Design review of a nanobody against an archaeal DUF192 protein

The target, a DUF192 domain-containing protein from a Candidatus Pacearchaeota archaeon: MVVDFSFKLKNKIITLKVKKLTTIMQQSSGLMFKKKSPSLLFIQKKPVRHSIHSFFCKPFIAIWLLNDKIIDIKLINSNQASIKPKEKFNKLLEIPNNTKEFKEILKFVDDTANI

The starting binder, a 121-residue nanobody: QVQLVESGGGSVQAGGSLRLSCAASGYSISDYYMAWFRQAPGKGDERVAVIDAGDGATNYADSVKGRFTISQDNAKNTVYLQMNSLKPEDTALYYCASSRYLGLSSDFQNWGQGTQVTVSS

Here is the predicted structure of the unmutated complex.
């Protein structure tokens, strides 16, 4: 089931439909082997700093959050290993390149790299 | 003790307008995200609009963009939903909610009891 998820980026409130998942795998993402996917939201009970990878994934934007605060944001290309955020997080949002939100949020990734 | 009280609901013909109010007590809304949700019969909750009452940033569901406007009056500690060009599909129980944090709809902690809006064709 997909639900609404909101966060603040550059003083704008962004809301998108996400599929909620409760497990973050260290070297995999939920986008493996998928041509199309909804955006995914991984939720952990405690802050962690686990890595992810993009093997067998199409490009996606990763947003790591601690509660509602963005910790790190990156454009993840296919076939990257061991991608980690700057700090601990308890939510990870993966926005695949097939979604309408990808293009809009990508504009902020270039601007947010200096925040 | 946070309390949210909605008002302004009622019946209106399609194409009409209504303005909902959500009066907050027990805290200042300026430190919170305030939102309007609606629940139509036999359907799940839909978040219609959200505002950061501190800086005025907003976001709207696609179903209401261009027709609905969320706003605030911090002096009255009140949030409003101006609903224009109403359609029968807008018929629902409308309720407001608040949270210190954005996220999922389930992250909103304070909820009002709701006010009914009925739009006839």
């Amino acid at each position: 089931m997909v639900v609404d998820f909101s966060f603040k980026l550059k003083n704008k409130i962004i809301t998108l439909k996400v599929k909620k998942l409760t497990t973050i795998m260290q070297q995999s993402s939920g986008l493996m082997f998928k041509k199309k996917s909804p955006s995914l939201l991984f939720i952990q009970k405690k802050p962690v700093r686990h890595s992810i990878h993009s093997f067998f994934c199409k490009p996606f934007i990763a947003i790591w959050l601690l509660n509602d605060k963005i910790i790190d944001i990156k454009l993840i290309n296919s076939n990257q290993a061991s991608i980690k955020p700057k700090e601990k997080f308890n939510k990870l949002l993966e926005i695949p390149n097939n979604t309408k939100e990808f293009k809009e949020i990508l504009k902020f990734v270039d601007d947010t790299a200096n925040i | 003790q946070v309390q949210l009280v909605e008002s302004g609901g009622g019946s209106v013909q399609a194409g009409g307008s209504l303005r909902l109010s959500c009066a907050a007590s027990g805290y200042s809304i300026s430190d919170y995200y305030m939102a309007w949700f609606r629940q139509a019969p036999g359907k799940g909750d839909e978040r219609v609009a959200v505002i950061d009452a501190g800086d005025g940033a907003t976001n709207y569901a696609d179903s209401v963009k261009g027709r609905f406007t969320i706003s605030q009056d911090n002096a009255k500690n009140t949030v409003y939903l101006q609903m224009n060009s109403l359609k029968p599909e807008d018929t629902a129980l409308y309720y407001c909610a608040s949270s210190r944090y954005l996220g999922l709809s389930s992250d909103f902690q304070n909820w009002g009891q709701g006010t009914q809006v009925t739009v006839s064709s």

The site lay mainly on target strands, spanning Val3 to Lys8 and Ile13 to Thr15, along with Asp68 in a loop and Lys100 in a helix. The binder's CDR2 loop met target Lys8, Ile13 and Thr15, while its CDR3 loop ran along target Phe5 to Lys8 and reached Asp68. Numbering is sequential along each chain, not by an antibody scheme, and all substitutions were in the binder. Every structure and binding change here was computed, not measured.

Swapping in D31N and N59S left predicted binding about level with the start. Position 31 had no steady contact either way. Binder Ser59 kept the asparagine's packing on target Ile13 and hydrogen bond to Thr15, but not its bond to the Ile13 backbone. Binder Arg47 also lost its bond to target Thr15, and binder Val50 its contact with Ile13, apparently at little net cost. The starting design remained the current lead.

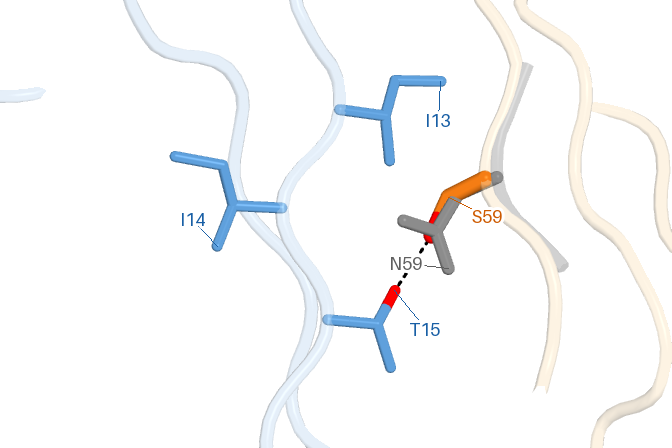
N59S beside target Ile13, Ile14 and Thr15, with the old side chain gray, the new one orange and target residues blue. Throughout, dashed lines are the polar contacts of just the one model drawn; the description keeps to bonds found in a majority of the models.

For G54S, N59S and Y101Q, predicted binding was higher. Ser54 made no steady contact, Ser59 behaved as before, and Gln101 rested against target Asp68 as the tyrosine had. Binder Arg47 gained packing on target Asp4 and lost its bond to Thr15. A flexible, polar glutamine may suit an acidic neighbor, but no substitution could be credited alone. This mutant became the current lead.

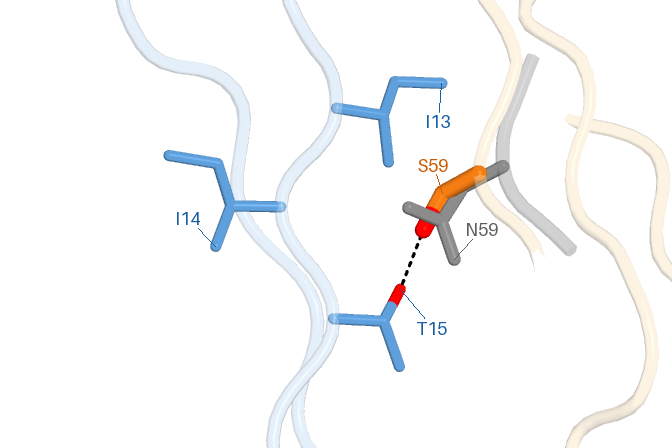
N59S with target Ile13, Ile14 and Thr15.

The binder bearing I51W, Q101Y and L102Y was predicted to engage the target far less tightly than the current lead, and could not be placed reliably. Binder Leu102 had nestled among target Ser6, Phe7, Lys8 and Ile13, with a backbone hydrogen bond to Asp68. Since Tyr101 had been accommodated earlier, the likelier trouble was aromatic bulk at 102 or at 51, where isoleucine had only grazed target Ile13.

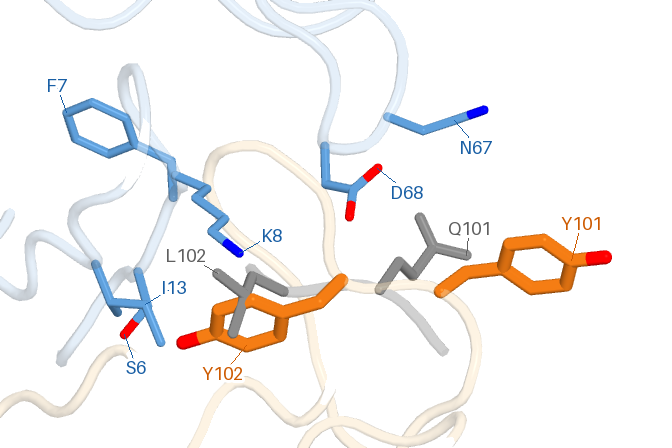
L102Y and Q101Y laid onto the earlier pose, near target Ser6, Phe7, Lys8, Ile13 and Asp68.

Introducing D55E, G103Y and L104V gave a much weaker predicted binder, with no dependable pose. In the current lead, Asp55 formed a salt bridge with target Lys8, Gly103 bonded backbone to backbone with target Ser6, and Leu104 lay against target Phe5 and Leu41. Such a close backbone approach may leave no room for tyrosine, although the subtler substitutions could also have contributed.

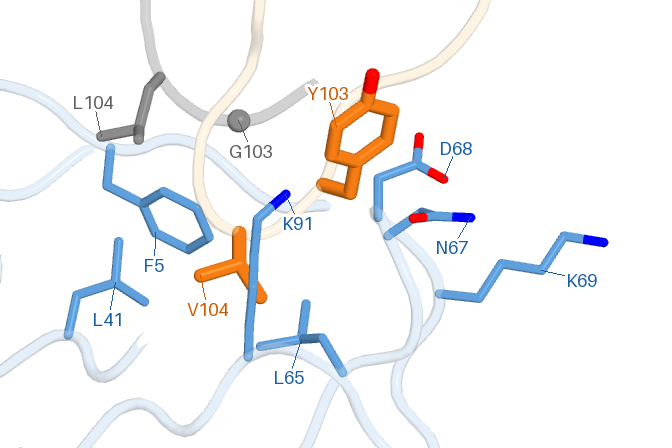
G103Y and L104V laid onto the earlier pose, near target Phe5, Leu41, Asp68 and Lys91.

For S59H, L102K and G103Y, computed binding was far lower, and the binder's position was uncertain. The substitutions affected the residues that bonded to target Thr15 and Ser6, and put a charge where leucine had packed beside target Phe7 and Ile13. Any of the three could have been responsible.

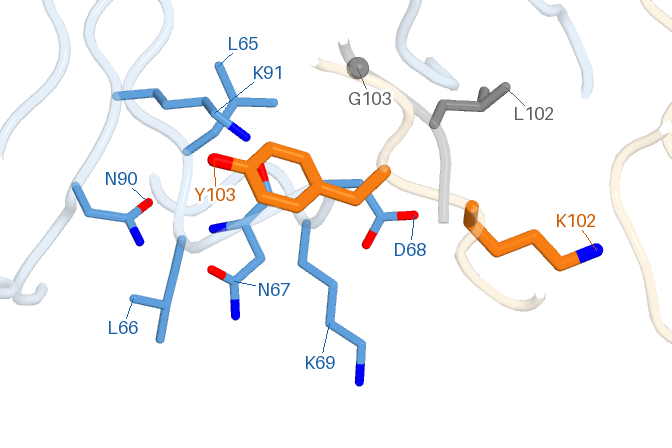
G103Y and L102K laid onto the earlier pose, near target Asn67, Asp68, Lys69 and Lys91.

The mutant carrying Y33L and G103E was expected to hold the target much less tightly, and no reliable complex emerged. Binder Tyr33 had leaned on target Ile13. Leucine would shorten that reach, while glutamate at 103 might crowd the backbone pairing with target Ser6 and repel target Asp68.

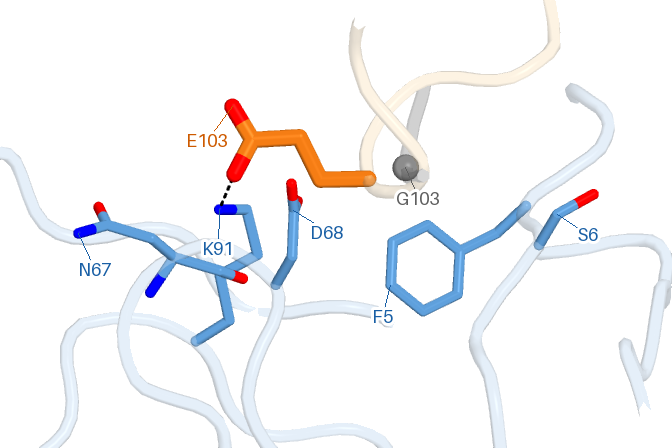
G103E with target Phe5, Ser6, Asn67, Asp68 and Lys91.

With D52N, S59I and R100S swapped in, the binder ended up far weaker in the prediction and lacked a trustworthy pose. Binder Asp52 had formed a second salt bridge to target Lys8, whereas Arg100 only brushed target Asp68. Isoleucine cannot supply a side-chain hydrogen bond to target Thr15, which offered one explanation alongside the two lost charges.

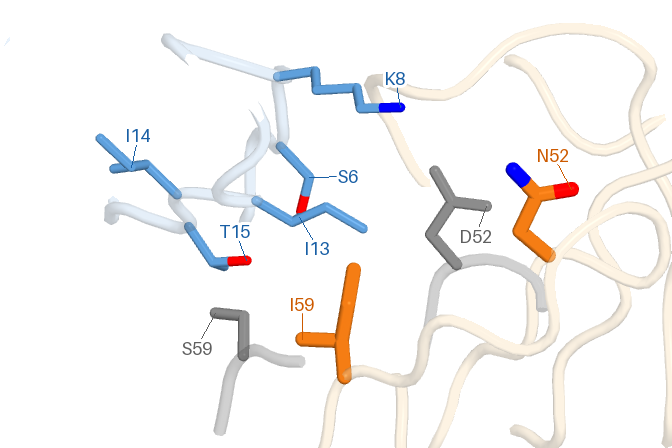
S59I and D52N with target Lys8, Ile13 and Thr15.

For D52L and L102M, modelled binding fell steeply, leaving the new contacts unresolved. Leucine removed an acidic partner of target Lys8. Methionine kept position 102 hydrophobic but unbranched, so shape may have mattered against target Phe7 and Ile13, though the two effects were not separated.

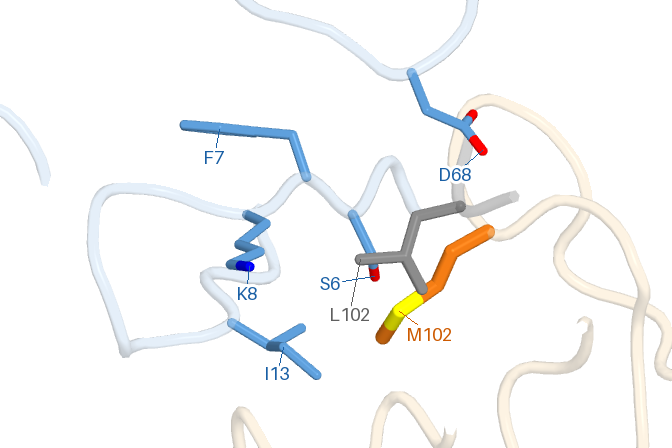
L102M among target Ser6, Phe7, Lys8, Ile13 and Asp68.

The binder bearing D52W, T58M and S105E was predicted to engage about as tightly as the current lead, which was kept. Trp52 gave up the salt bridge and merely skimmed target Lys8 and Ile13. Positions 58 and 105 stayed in marginal contact with target Ile13 and Asp4, respectively. The bridge from binder Asp52 thus seemed dispensable here, shifting suspicion in the previous two mutants toward their other substitutions.

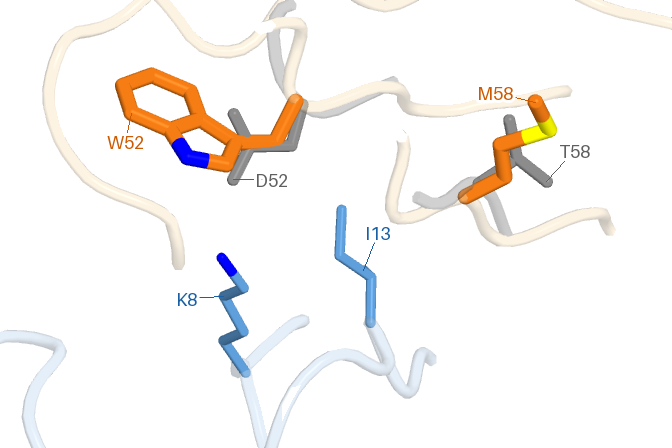
D52W and T58M with target Lys8 and Ile13.

Swapping in I51L, S59L and L104A produced a far weaker predicted binder that could not be positioned with confidence. Alanine was probably too short to cover target Phe5 and Leu41, and Leu59 had no hydroxyl to offer target Thr15. The part played by position 51 was unclear.

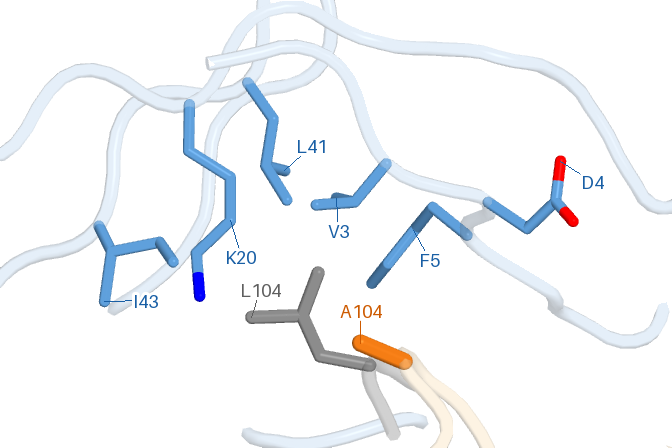
L104A with target Val3, Phe5, Lys20, Leu41 and Ile43.

For Y33P and I51V, predicted binding was much lower, with no settled placement. Proline removed the aromatic ring that had lain on target Ile13 and may have distorted the binder's backbone. Valine at 51 could have altered the support beneath CDR2.

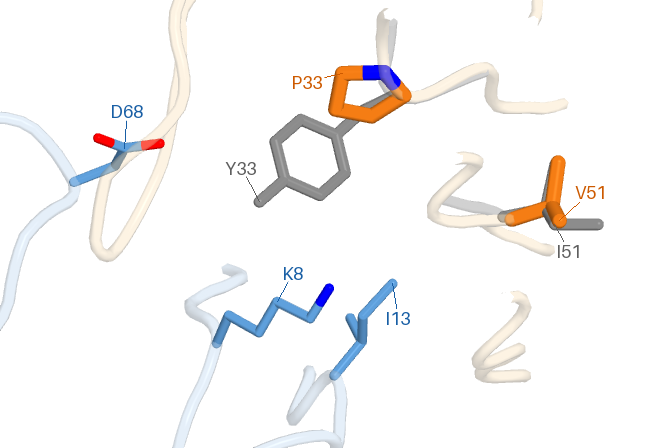
Y33P and I51V laid onto the earlier pose, near target Lys8, Ile13 and Asp68.

The mutant with Y33H, R100Y and G103D engaged far less tightly in the model, and its pose was unreliable. Besides changing a contact with target Ile13, it removed a positive charge and added a negative one near target Asp68. Repulsion was plausible, as was crowding of the backbone bond to target Ser6.

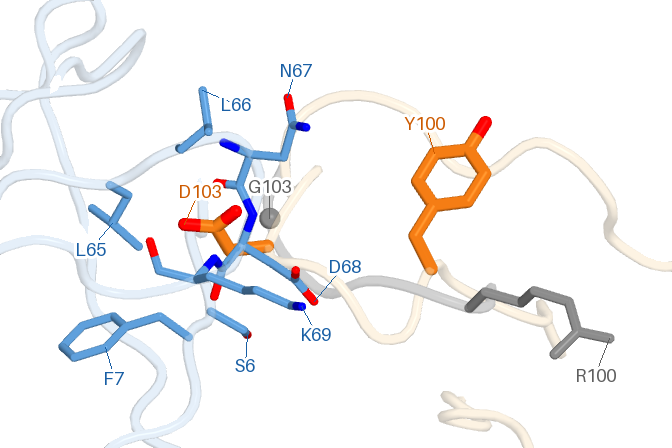
G103D and R100Y laid onto the earlier pose, near target Ser6, Phe7, Asn67 and Asp68.

Introducing T58K and S105K made a stronger predicted binder. Like the residues they replaced, Lys58 only grazed target Ile13 and Lys105 only grazed target Asp4, so direct contacts did not explain the gain. Longer-range attraction to Asp4 was conceivable, but the earlier mutant containing Glu105 had shown no matching penalty. Both lysines were carried forward in the current lead.

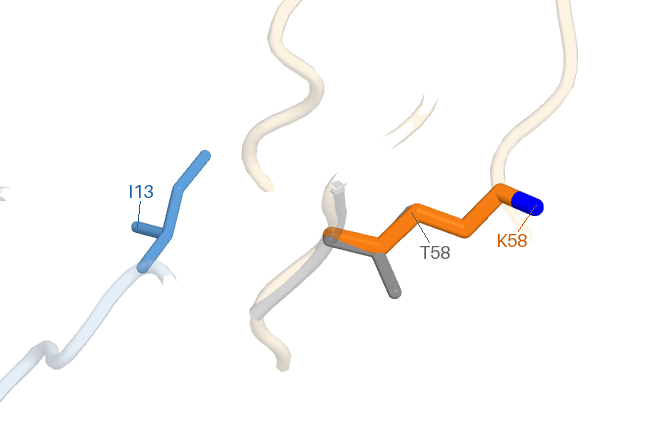
T58K beside target Ile13.

For D55M, A57V and G103E, computed binding was far below that of the new lead, with no dependable pose. Methionine could not reproduce the salt bridge to target Lys8, and valine added bulk where alanine had met target Ile13. Replacing Gly103 was again a suspect, given its backbone pairing with target Ser6.

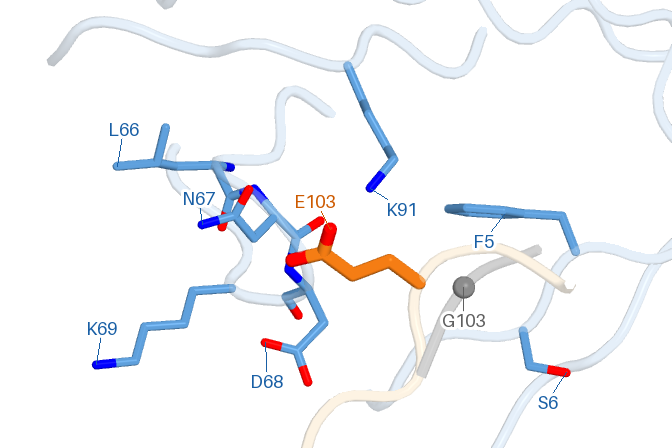
G103E laid onto the earlier pose, near target Phe5, Ser6, Asp68 and Lys91.

The binder bearing Y33L and K58P was predicted to engage less tightly than the current lead. Leu33 lost the tyrosine's contact with target Ile13, while Pro58 remained peripheral. Binder Ser59 gained a hydrogen bond to the Ile13 backbone, which apparently did not offset the lost packing or any cost of exchanging lysine for proline. This milder decline suggested that G103E had contributed heavily when paired with Y33L earlier.

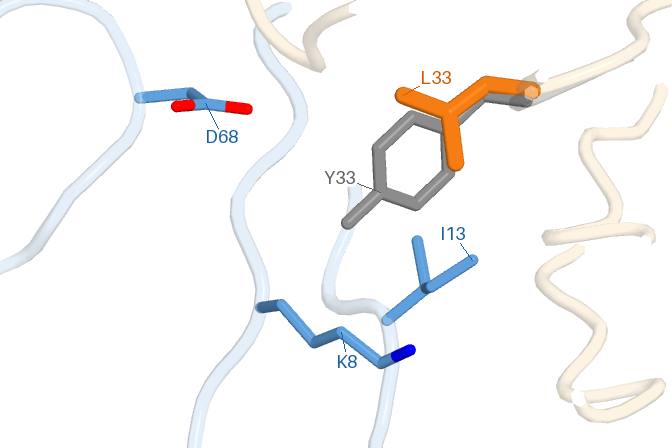
Y33L with target Lys8, Ile13 and Asp68.

With I51V, S59Y and D107Y swapped in, the modelled binder ended up much weaker and could not be placed securely. Tyrosine may have been too large for the serine's place beside target Ile13 and Thr15. Binder Ile51 and Asp107 had made only glancing contact with target Ile13 and Lys91, respectively, but might have helped shape their loops.

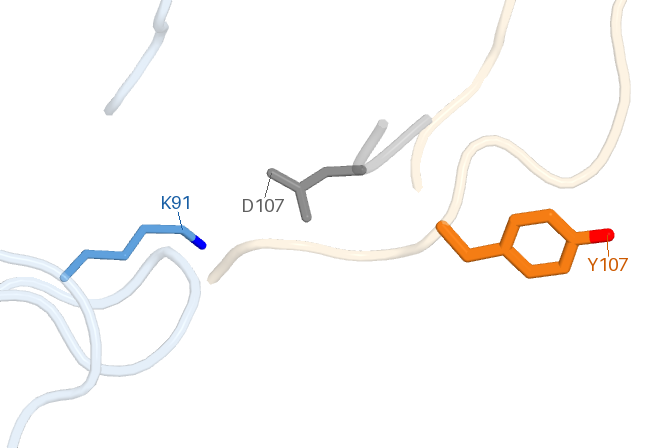
D107Y laid onto the earlier pose, beside target Lys91.

For L102F and D107S, predicted binding was far lower, again without a reliable pose. A rigid ring may have fitted poorly where leucine sat among target Ser6, Phe7, Lys8 and Ile13, although removing the acid near target Lys91 could also have mattered.

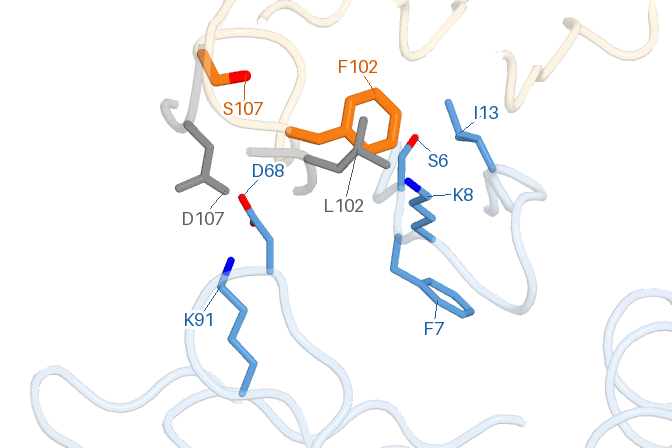
L102F and D107S with target Ser6, Phe7, Lys8, Ile13, Asp68 and Lys91.

The best design overall combined G54S, T58K, N59S, Y101Q and S105K. Its predicted binding was far better than that of the start, with moderate confidence in the modelled interface.

Its sequence: QVQLVESGGGSVQAGGSLRLSCAASGYSISDYYMAWFRQAPGKGDERVAVIDASDGAKSYADSVKGRFTISQDNAKNTVYLQMNSLKPEDTALYYCASSRQLGLKSDFQNWGQGTQVTVSS

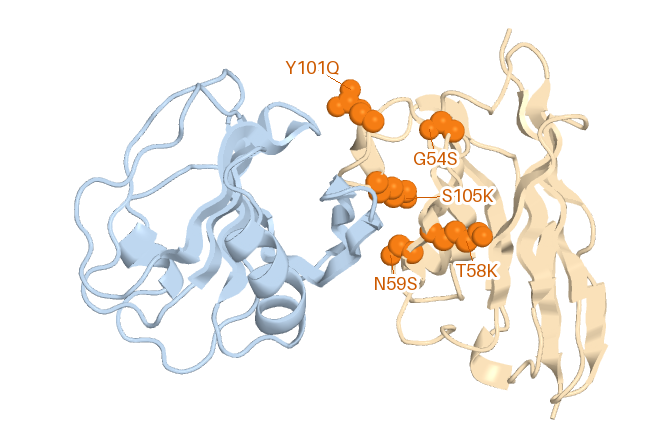
The final complex, with the target pale blue, the binder pale orange and side chains that differ from the start as orange spheres.

The predictions favored a CDR3 with leucine at 102 against target Ser6 to Lys8 and Ile13, glycine at 103 pairing with the target Ser6 backbone, and leucine at 104 covering target Phe5 and Leu41. They also favored tyrosine at 33 and alanine at 57 against target Ile13, and a small polar serine or asparagine at 59 for target Thr15. Binder Asp52 and Asp55 paired with target Lys8, though Asp52 appeared replaceable. In the binder's framework, the unvaried Arg47 met target Asp4 and Ser6, and Asp62 bridged to target Lys100.

Predicted gains came with polar substitutions around this core, including the lysine pair at 58 and 105. Because substitutions always came in groups, each positional preference remained an inference. Taken together, the predictions favored leaving Ile51 and residues 102 to 104 alone, keeping the tyrosine at 33, and avoiding bulky or hydrophobic side chains at 59.